Target, ATP synthase subunit delta from a Bacteroidales bacterium: MNSTIISSRYARSLMDLAIEQNSLEKIGSDMSLIKKVCGENMILNAIMRNPNINIGSKKNIVRDLFGKEVDKLTLDFIILLIEKRRIVYLKEIANEFKNLYNIQKGIKVATIYVARSIENNAKDRIIHLLEKEFSCKIELIEKIDTSVIGGFKIVIDDKIYDASISKQLQQLKKSFAKNLYEKGF

Starting nanobody: QVQLQESGGGLVQAGGSLRLSCAKSGRTSSITGMGWFRQAPGKEREFVAAIHLSIGLTNYADSVKGRFTILRDKGMNTAYLQMNSLEPEDTAVYYCAAGNSFLPRYWKKSFWGQGTQVTVSS

Computed backbone of the complex, before any changes:
């Protein structure tokens, strides 16, 4: 069975319940936290995959780790995954939930590739310009790529927006490239 | 009651390293996590790192990830914060916390240390 299909079904079920209970923001925050913890702690993944650890013990670990931090719906969902032996898909489910959340909220994800980290002020300006251009909320993800020429490259919806956006973005791109040149001394 | 004793703060040059320690004592049987928060002058106290004492799971603020490492001793009474590649922005009073969580949201009902000053100069 394709893990993407399984993960999509669980993510949609959680999304529907979160909307029904008017808790979408809390559940979204919880799933981001869980994804972060699982990504930073491979031992947790090893525990959850270990067939020698019984289901009751896995549930108790999850309750101990997350029970005071996350919403009851979130905790019950993770417990259900353990019961169905689907906890190995938790990270993929969290990723799919984030995608569904962005669709629900009309958020587009923009990835900016830069040779050096961008100041928060410059990030805010880029977000503002993209939001104006696309008439939607933008989540900006920064990735460091030392091969980038000309300041930065922006990717939205799998399309490259290198210099095609507003005059203000082009001016900012030139300013960012000048900044790298001066700091390189 | 739970008592927390921090140590290891001080003055260090940018790029340098420090190791903070925090020992818990007293009635600690309900304590499952230890962590560090910091507060720069004029700013709110912010989460830095935490560790689940028995399992060893860790959680880091994005601003310190890759530079700081939280550890615990074998007896699970002391947490350490190894701080590498220190920047002037890391200057703050660092507070040890102990409670029943290693995640950032549930620490306000936790036990807190007195704080130890860390100063990173240019």
């Amino acid at each position: 069975m394709n893990s993407t299909i399984i993960s999509s079904r669980y993510a949609r079920s959680l999304m529907d319940l979160a909307i029904e209970q008017n808790s979408l923001e809390k559940i979204g925050s919880d799933m981001s936290l869980i994804k972060k913890v699982c990504g930073e702690n491979m031992i947790l993944n090893a525990i959850m995959r270990n067939p020698n650890i019984n289901i009751g013990s896995k549930k108790n670990i999850v309750r101990d780790l997350f029970g005071k931090e996350v919403d009851k719906l979130t905790l019950d969902f993770i417990i259900l995954l353990i019961e169905k032996r689907r906890i190995v898909y938790l990270k993929e489910i969290a990723n799919e939930f984030k995608n569904l959340y962005n669709i629900q909220k009309g958020i587009k994800v923009a990835t900016i590739y830069v040779a050096r980290s961008i100041e928060n002020n410059a990030k805010d300006r880029i977000i503002h310009l993209l939001e104006k251009e696309f008439s939607c909320k933008i989540e900006l993800i920064e990735k460091i790529d030392t091969s980038v020429i000309g300041g930065f490259k922006i990717v939205i919806d799998d399309k490259i927006y290198d210099a095609s956006i507003s005059k203000q973005l082009q001016q900012l791109k030139k300013s960012f490239a000048k900044n790298l040149y001066e700091k390189g001394f | 009651q739970v008592q927390l004793q921090e140590s290891g703060g001080g003055l260090v040059q940018a790029g340098g390293s420090l190791r903070l320690s925090c020992a818990k004592s007293g009635r600690t049987s309900s304590i499952t996590g230890m962590g560090w928060f910091r507060q720069a002058p004029g700013k709110e106290r912010e989460f830095v790192a935490a560790i689940h004492l028995s399992i060893g799971l860790t959680n880091y603020a994005d601003s310190v990830k890759g530079r700081f490492t939280i550890l615990r001793d074998k007896g699970m009474n002391t947490a350490y914060l190894q701080m590498n590649s220190l920047e002037p922005e890391d200057t703050a009073v660092y507070y040890c916390a102990a409670g029943n969580s290693f995640l950032p949201r549930y620490w306000k009902k936790s036990f807190w240390g007195q704080g130890t000053q860390v100063t990173v100069s240019s």

The target site is a helical surface where hydrophobic L33, V37, I43, L44, I47, I61, L65 and F66 lie alongside charged K36, E40 and D64, with N41, K68 and E69 in loops. Numbering is sequential along each chain. Every structure and binding verdict here comes from computation, not experiment. Each variant mutates the incumbent, the best nanobody so far, and is compared with it.

Problem: What does L57->V do in CDR2?

Solution: Predicted binding is improved, and this variant becomes the incumbent. Valine still packs against target N41 and L65 but lets go of L44, while binder R105 loses its bonds to target S29 and D30. The smaller side chain may fit more comfortably, though the contacts alone do not explain the gain.

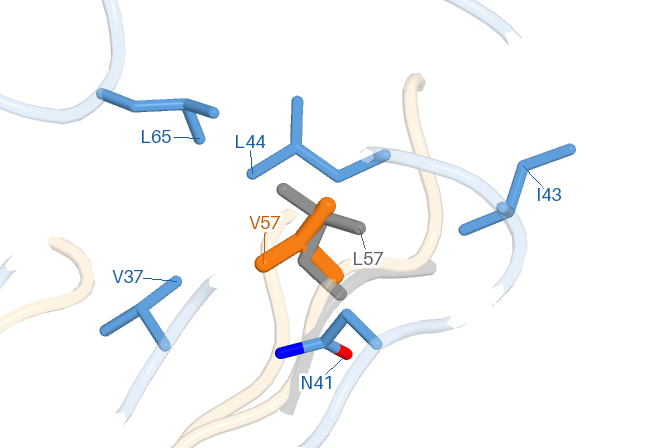
L57->V near target N41, L44 and L65, with the old side chain gray, the new one orange and target residues blue. Here and below, any dashes link polar atoms that lie close in one sampled model; the description keeps to bonds found in a majority of the models.

Problem: How does H52->L + L103->I + R105->H fare across CDR2 and CDR3?

Solution: It scores far below the incumbent, with no reliable pose. Binder H52 had hydrogen-bonded to target D64, which leucine's side chain cannot do, and L103 had packed against target L33 and E69. The blame cannot be assigned to one mutation.

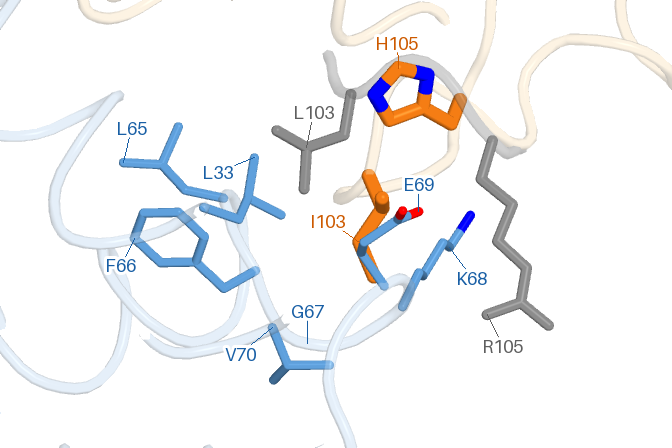
L103->I + R105->H laid onto the earlier pose, near target L33, F66 and E69.

Problem: What about R105->P alone?

Solution: Predicted binding is reduced, and the model cannot place the binder confidently. Removing arginine ends an unfavorable approach to positively charged target K26, but proline restricts the backbone and may distort CDR3.

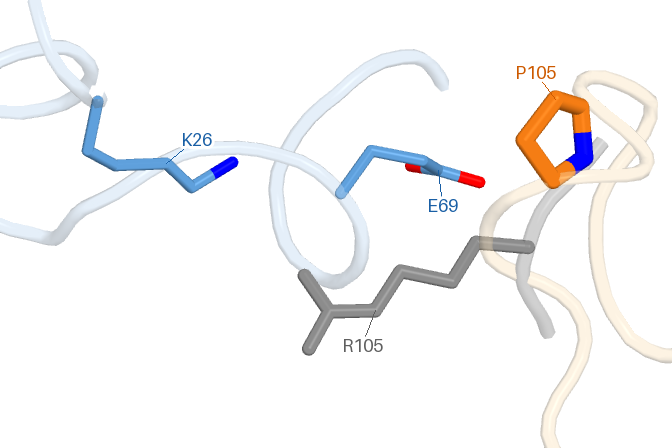
R105->P with target K26 and E69.

Problem: Does T58->S matter in CDR2?

Solution: Predicted binding is essentially unchanged, so the incumbent stays. Serine retains the hydroxyl and makes the same backbone and side-chain hydrogen bonds to target N41, suggesting that threonine's methyl group adds little.

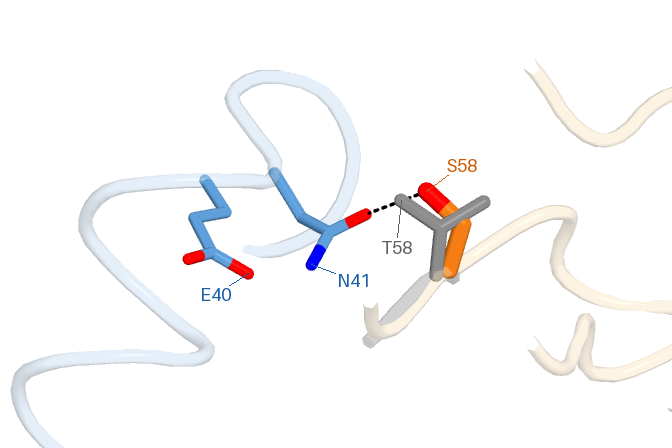
T58->S beside target E40 and N41.

Problem: What follows from V57->G?

Solution: The variant is far inferior by the score and has no dependable pose. Glycine lacks a side chain to rest against target N41 and L65, and may loosen the loop. Position 57 seems to need some hydrophobic bulk.

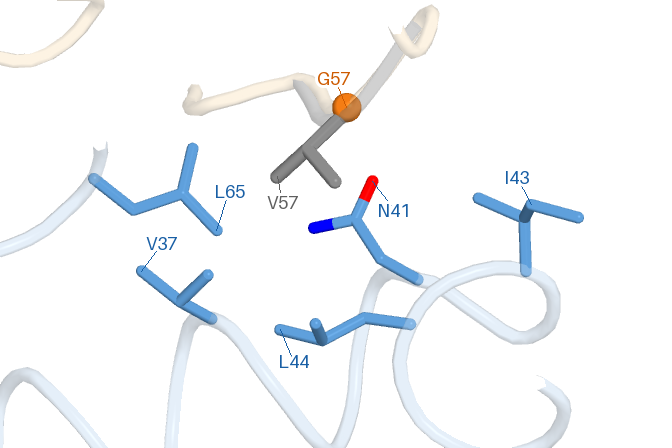
V57->G laid onto the earlier pose, near target N41, L44 and L65.

Problem: How does S54->K + I55->S + N100->S compare, spanning CDR2 and CDR3?

Solution: It scores above the incumbent and replaces it. Serine 55 keeps isoleucine's contact with target I61 but gives up L65. Position 100 hydrogen-bonds to target K68 as before, and position 54 still has no steady partner. Meanwhile, binder T32 gains packing on target D64, H52 on I61, and V57 on L44. Less bulk at 55 may let these residues settle closer, but no mutation is isolated.

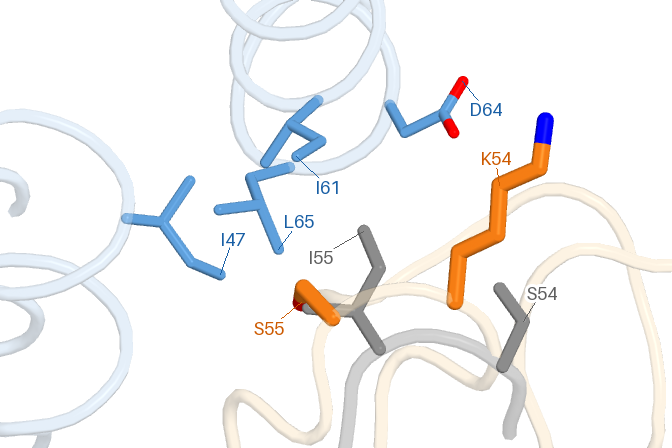
S54->K + I55->S near target I61, D64 and L65.

Problem: What happens with H52->L + S55->V + T58->H, all in CDR2?

Solution: Predicted binding is sharply reduced, and no trustworthy pose emerges. The mutations remove the side chains that hydrogen-bond to target D64 and N41 and enlarge the one touching I61. Any of these could contribute.

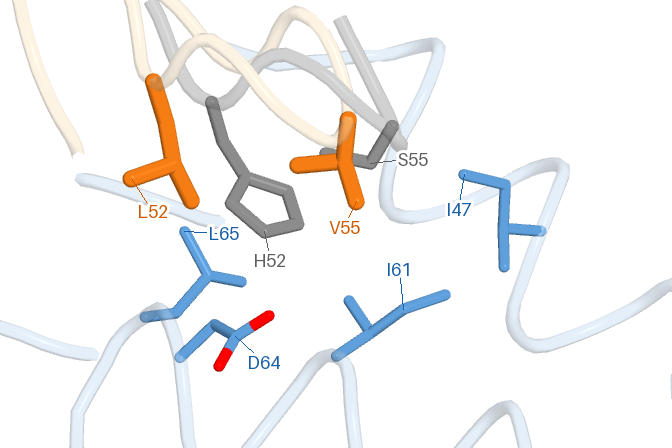
H52->L + S55->V near target I61, D64 and L65.

Problem: Where does P104->A + Y106->N + S110->A in CDR3 land?

Solution: It is superior by the score and takes over as incumbent. Asparagine 106 still packs against target K68, but loses tyrosine's hydrogen bond to that backbone and its contact with E69. Binder R105 also loses a salt bridge to target E69. Positions 104 and 110 have no steady contacts before or after. These losses do not explain the gain, which might come from loop shape.

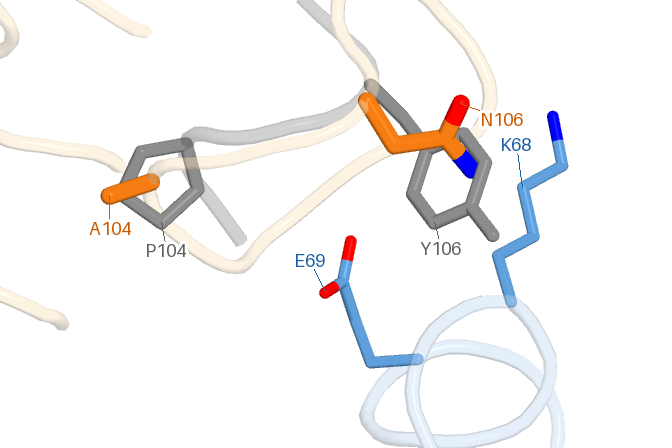
P104->A + Y106->N near target K68 and E69.

Problem: What is the effect of S55->I + L103->F + N106->Y?

Solution: The variant scores far below the incumbent. Isoleucine regains target L65, phenylalanine adds V37 and F66, and tyrosine trades K68 for E69. Yet binder T32 comes off target D64, H52 off I61, and V57 off L44. The added bulk may unseat those residues.

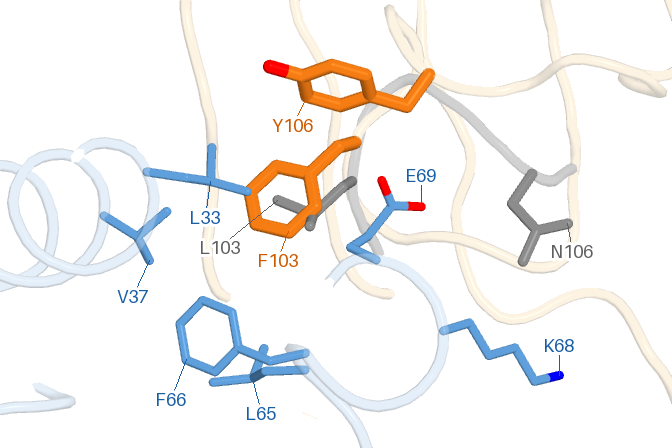
L103->F + N106->Y near target L33, V37, F66 and E69.

Problem: How does T32->N perform in CDR1?

Solution: Predicted binding is greatly reduced. Threonine packed against target D64, whereas asparagine only grazes K68. Binder H52 and S55 lose target I61, and V57 loses L44, despite new hydrogen bonds elsewhere. Compact threonine appears to help seat the neighboring CDR2.

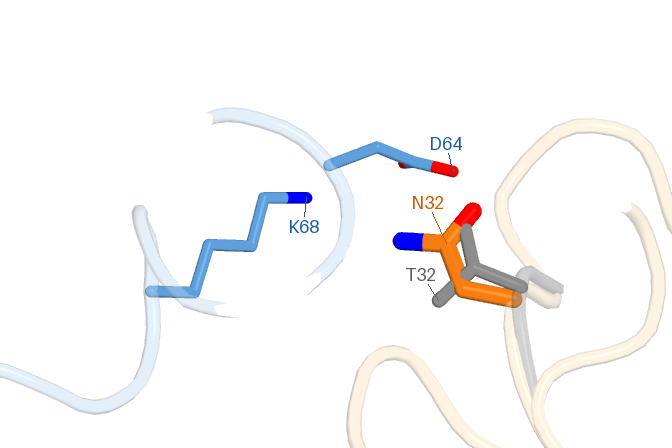
T32->N near target D64 and K68, with the old binder laid onto the new pose.

Problem: What does N106->T change in CDR3?

Solution: It scores about level with the incumbent, which stays. Threonine drops asparagine's contact with target K68, and binder F102 loses target V37. Neither contact seems essential here.

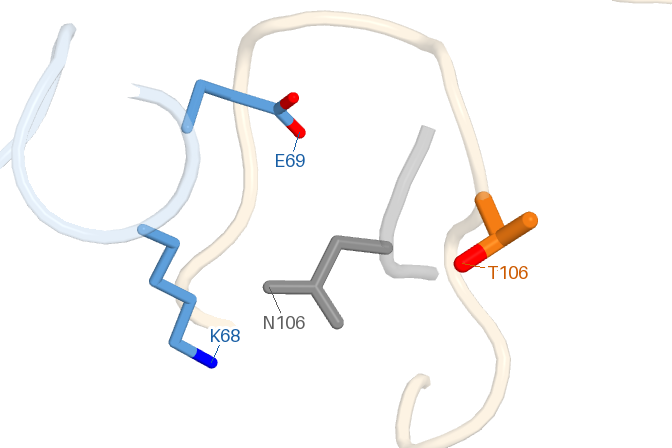
N106->T near target K68 and E69.

Problem: And the combination S30->G + T32->N + N106->T?

Solution: It is far inferior by the score. Threonine 106 now hydrogen-bonds to target E69, and position 30 remains without a steady contact. Asparagine 32 scarcely reaches target D64, and binder H52 and S55 again lose I61. The single mutations point to T32->N as the likely cause.

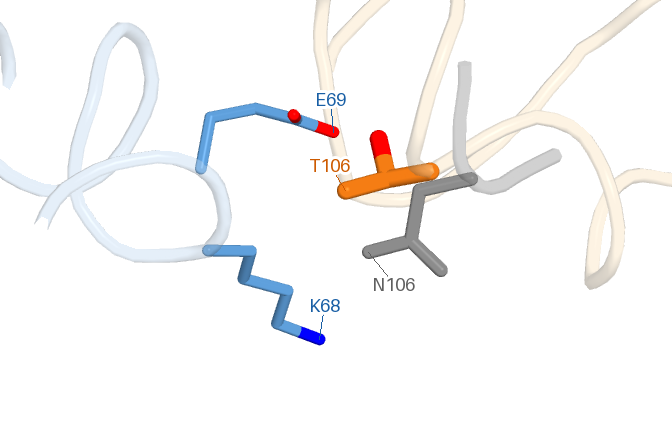
N106->T, within the combined variant, near target K68 and E69.

Problem: How does S55->N + S100->D + L103->H turn out?

Solution: Predicted binding falls steeply. Aspartate forms a salt bridge with target K68, histidine hydrogen-bonds to the L65 backbone, and asparagine moves from I61 to L65. However, binder H52 loses target I61 and its hydrogen bond to D64, and T32 leaves D64 too. The new polar contacts apparently cannot compensate.

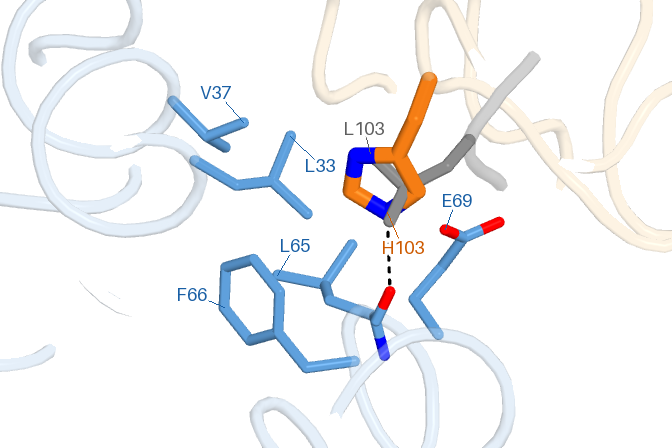
L103->H near target L33, L65, F66 and E69.

Problem: What comes of T32->Y + V57->M + T58->S?

Solution: This variant scores far below the incumbent. Methionine extends its packing to target I43, and serine preserves the bonds to N41. Tyrosine lies against target K68 instead of D64, while binder H52 and S55 lose I61. Since T58->S was neutral earlier, the larger residues at 32 and 57 are the likelier causes.

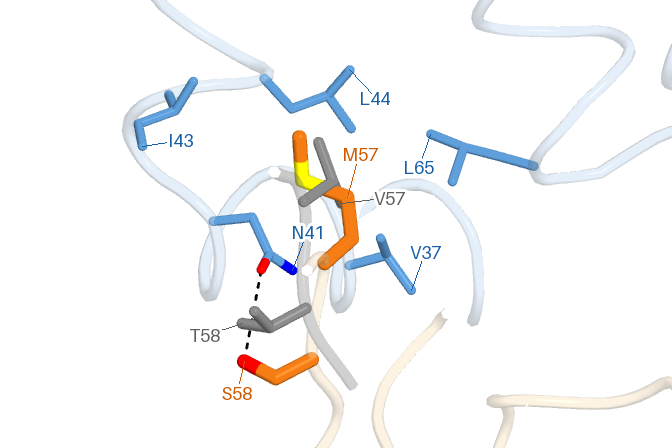
V57->M + T58->S near target N41, I43, L44 and L65.

Problem: How does T32->R compare?

Solution: Predicted binding is reduced. Arginine might be expected to pair with acidic target D64, but it hydrogen-bonds to that residue's backbone instead. The pose shifts, and binder H52 and S55 lose target I61. Again, a longer residue at 32 seems to displace CDR2.

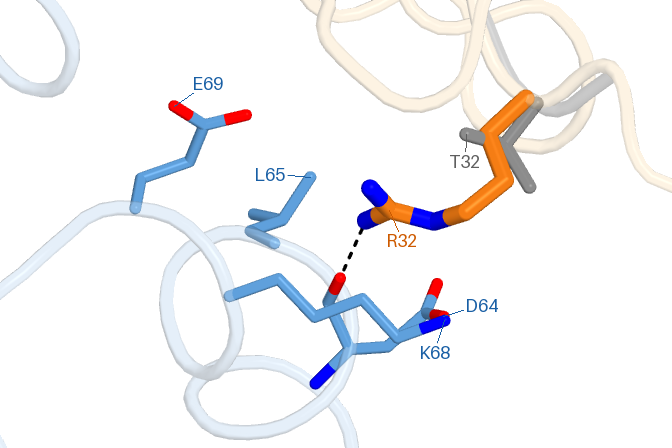
T32->R near target D64, L65 and K68, with the old binder laid onto the new pose.

Problem: What is the result of T58->S + R105->I + N106->S?

Solution: It is much inferior by the score. Position 58 keeps only its backbone hydrogen bond to target N41, position 106 leaves K68, and binder F102 loses V37. Isoleucine 105 merely brushes target E69, as arginine did. These modest changes do not readily explain so large a drop.

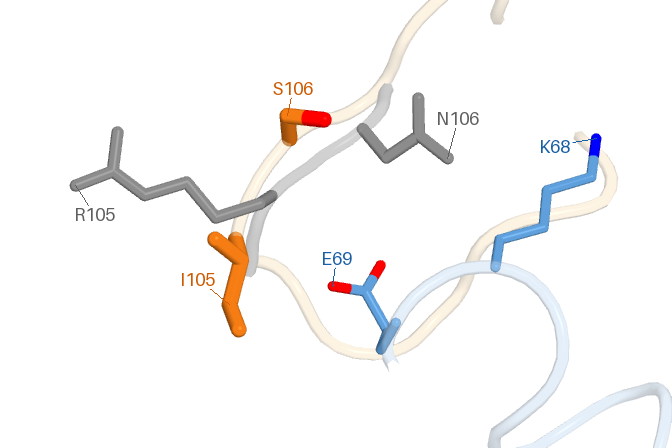
R105->I + N106->S near target K68 and E69.

Problem: Where does H52->W + N59->F + R105->K stand?

Solution: It scores far below the incumbent, and its placement is uncertain. Binder N59 and R105 had only glancing contacts with target K36 and E69, whereas H52 sat against I61, D64 and L65. Tryptophan may crowd that spot, though it is not tested alone.

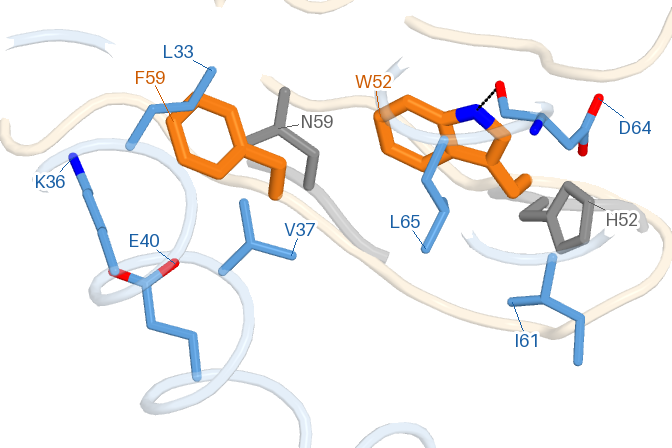
H52->W + N59->F near target K36, I61, D64 and L65.

The best design carries S54->K + I55->S + L57->V + N100->S + P104->A + Y106->N + S110->A. It scores far above the start, and its predicted interface is moderately confident.

Final nanobody: QVQLQESGGGLVQAGGSLRLSCAKSGRTSSITGMGWFRQAPGKEREFVAAIHLKSGVTNYADSVKGRFTILRDKGMNTAYLQMNSLEPEDTAVYYCAAGSSFLARNWKKAFWGQGTQVTVSS

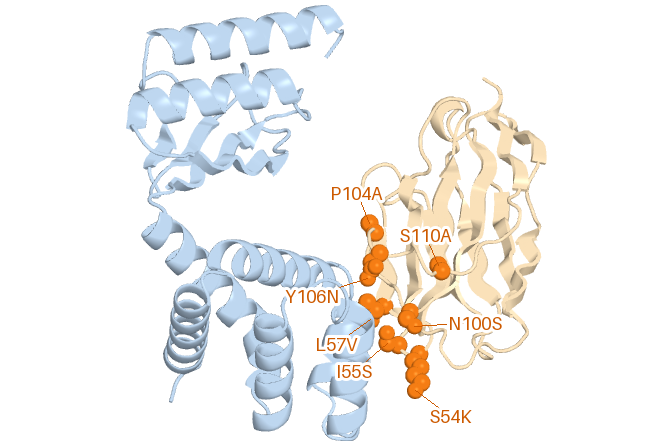
The final complex, with the target pale blue, the binder pale orange and the mutated side chains as orange spheres.

For this target, the predictions favor a compact CDR2 seated against I61, D64 and L65. Keep binder H52, which packs there and hydrogen-bonds to D64, with threonine at 32 beside it and a small residue such as serine at 55. Position 57 suits valine, a modest hydrophobe against target N41, L44 and L65. Position 58 offers N41 a hydroxyl, preferably threonine's, although serine alone is tolerated.

In CDR3, the best design covers target V37 and L65 with F102, and L33 and E69 with L103, while position 106 accepts asparagine or threonine. Framework K65 adds a salt bridge to target E40.

The predictions disfavor longer side chains at 32, glycine at 57 and proline at 105. Every variant replacing H52, L103 or R105 scores lower, though mostly with other mutations present. Above all, avoid adding bulk or polar bonds at the cost of CDR2's packing on target I61.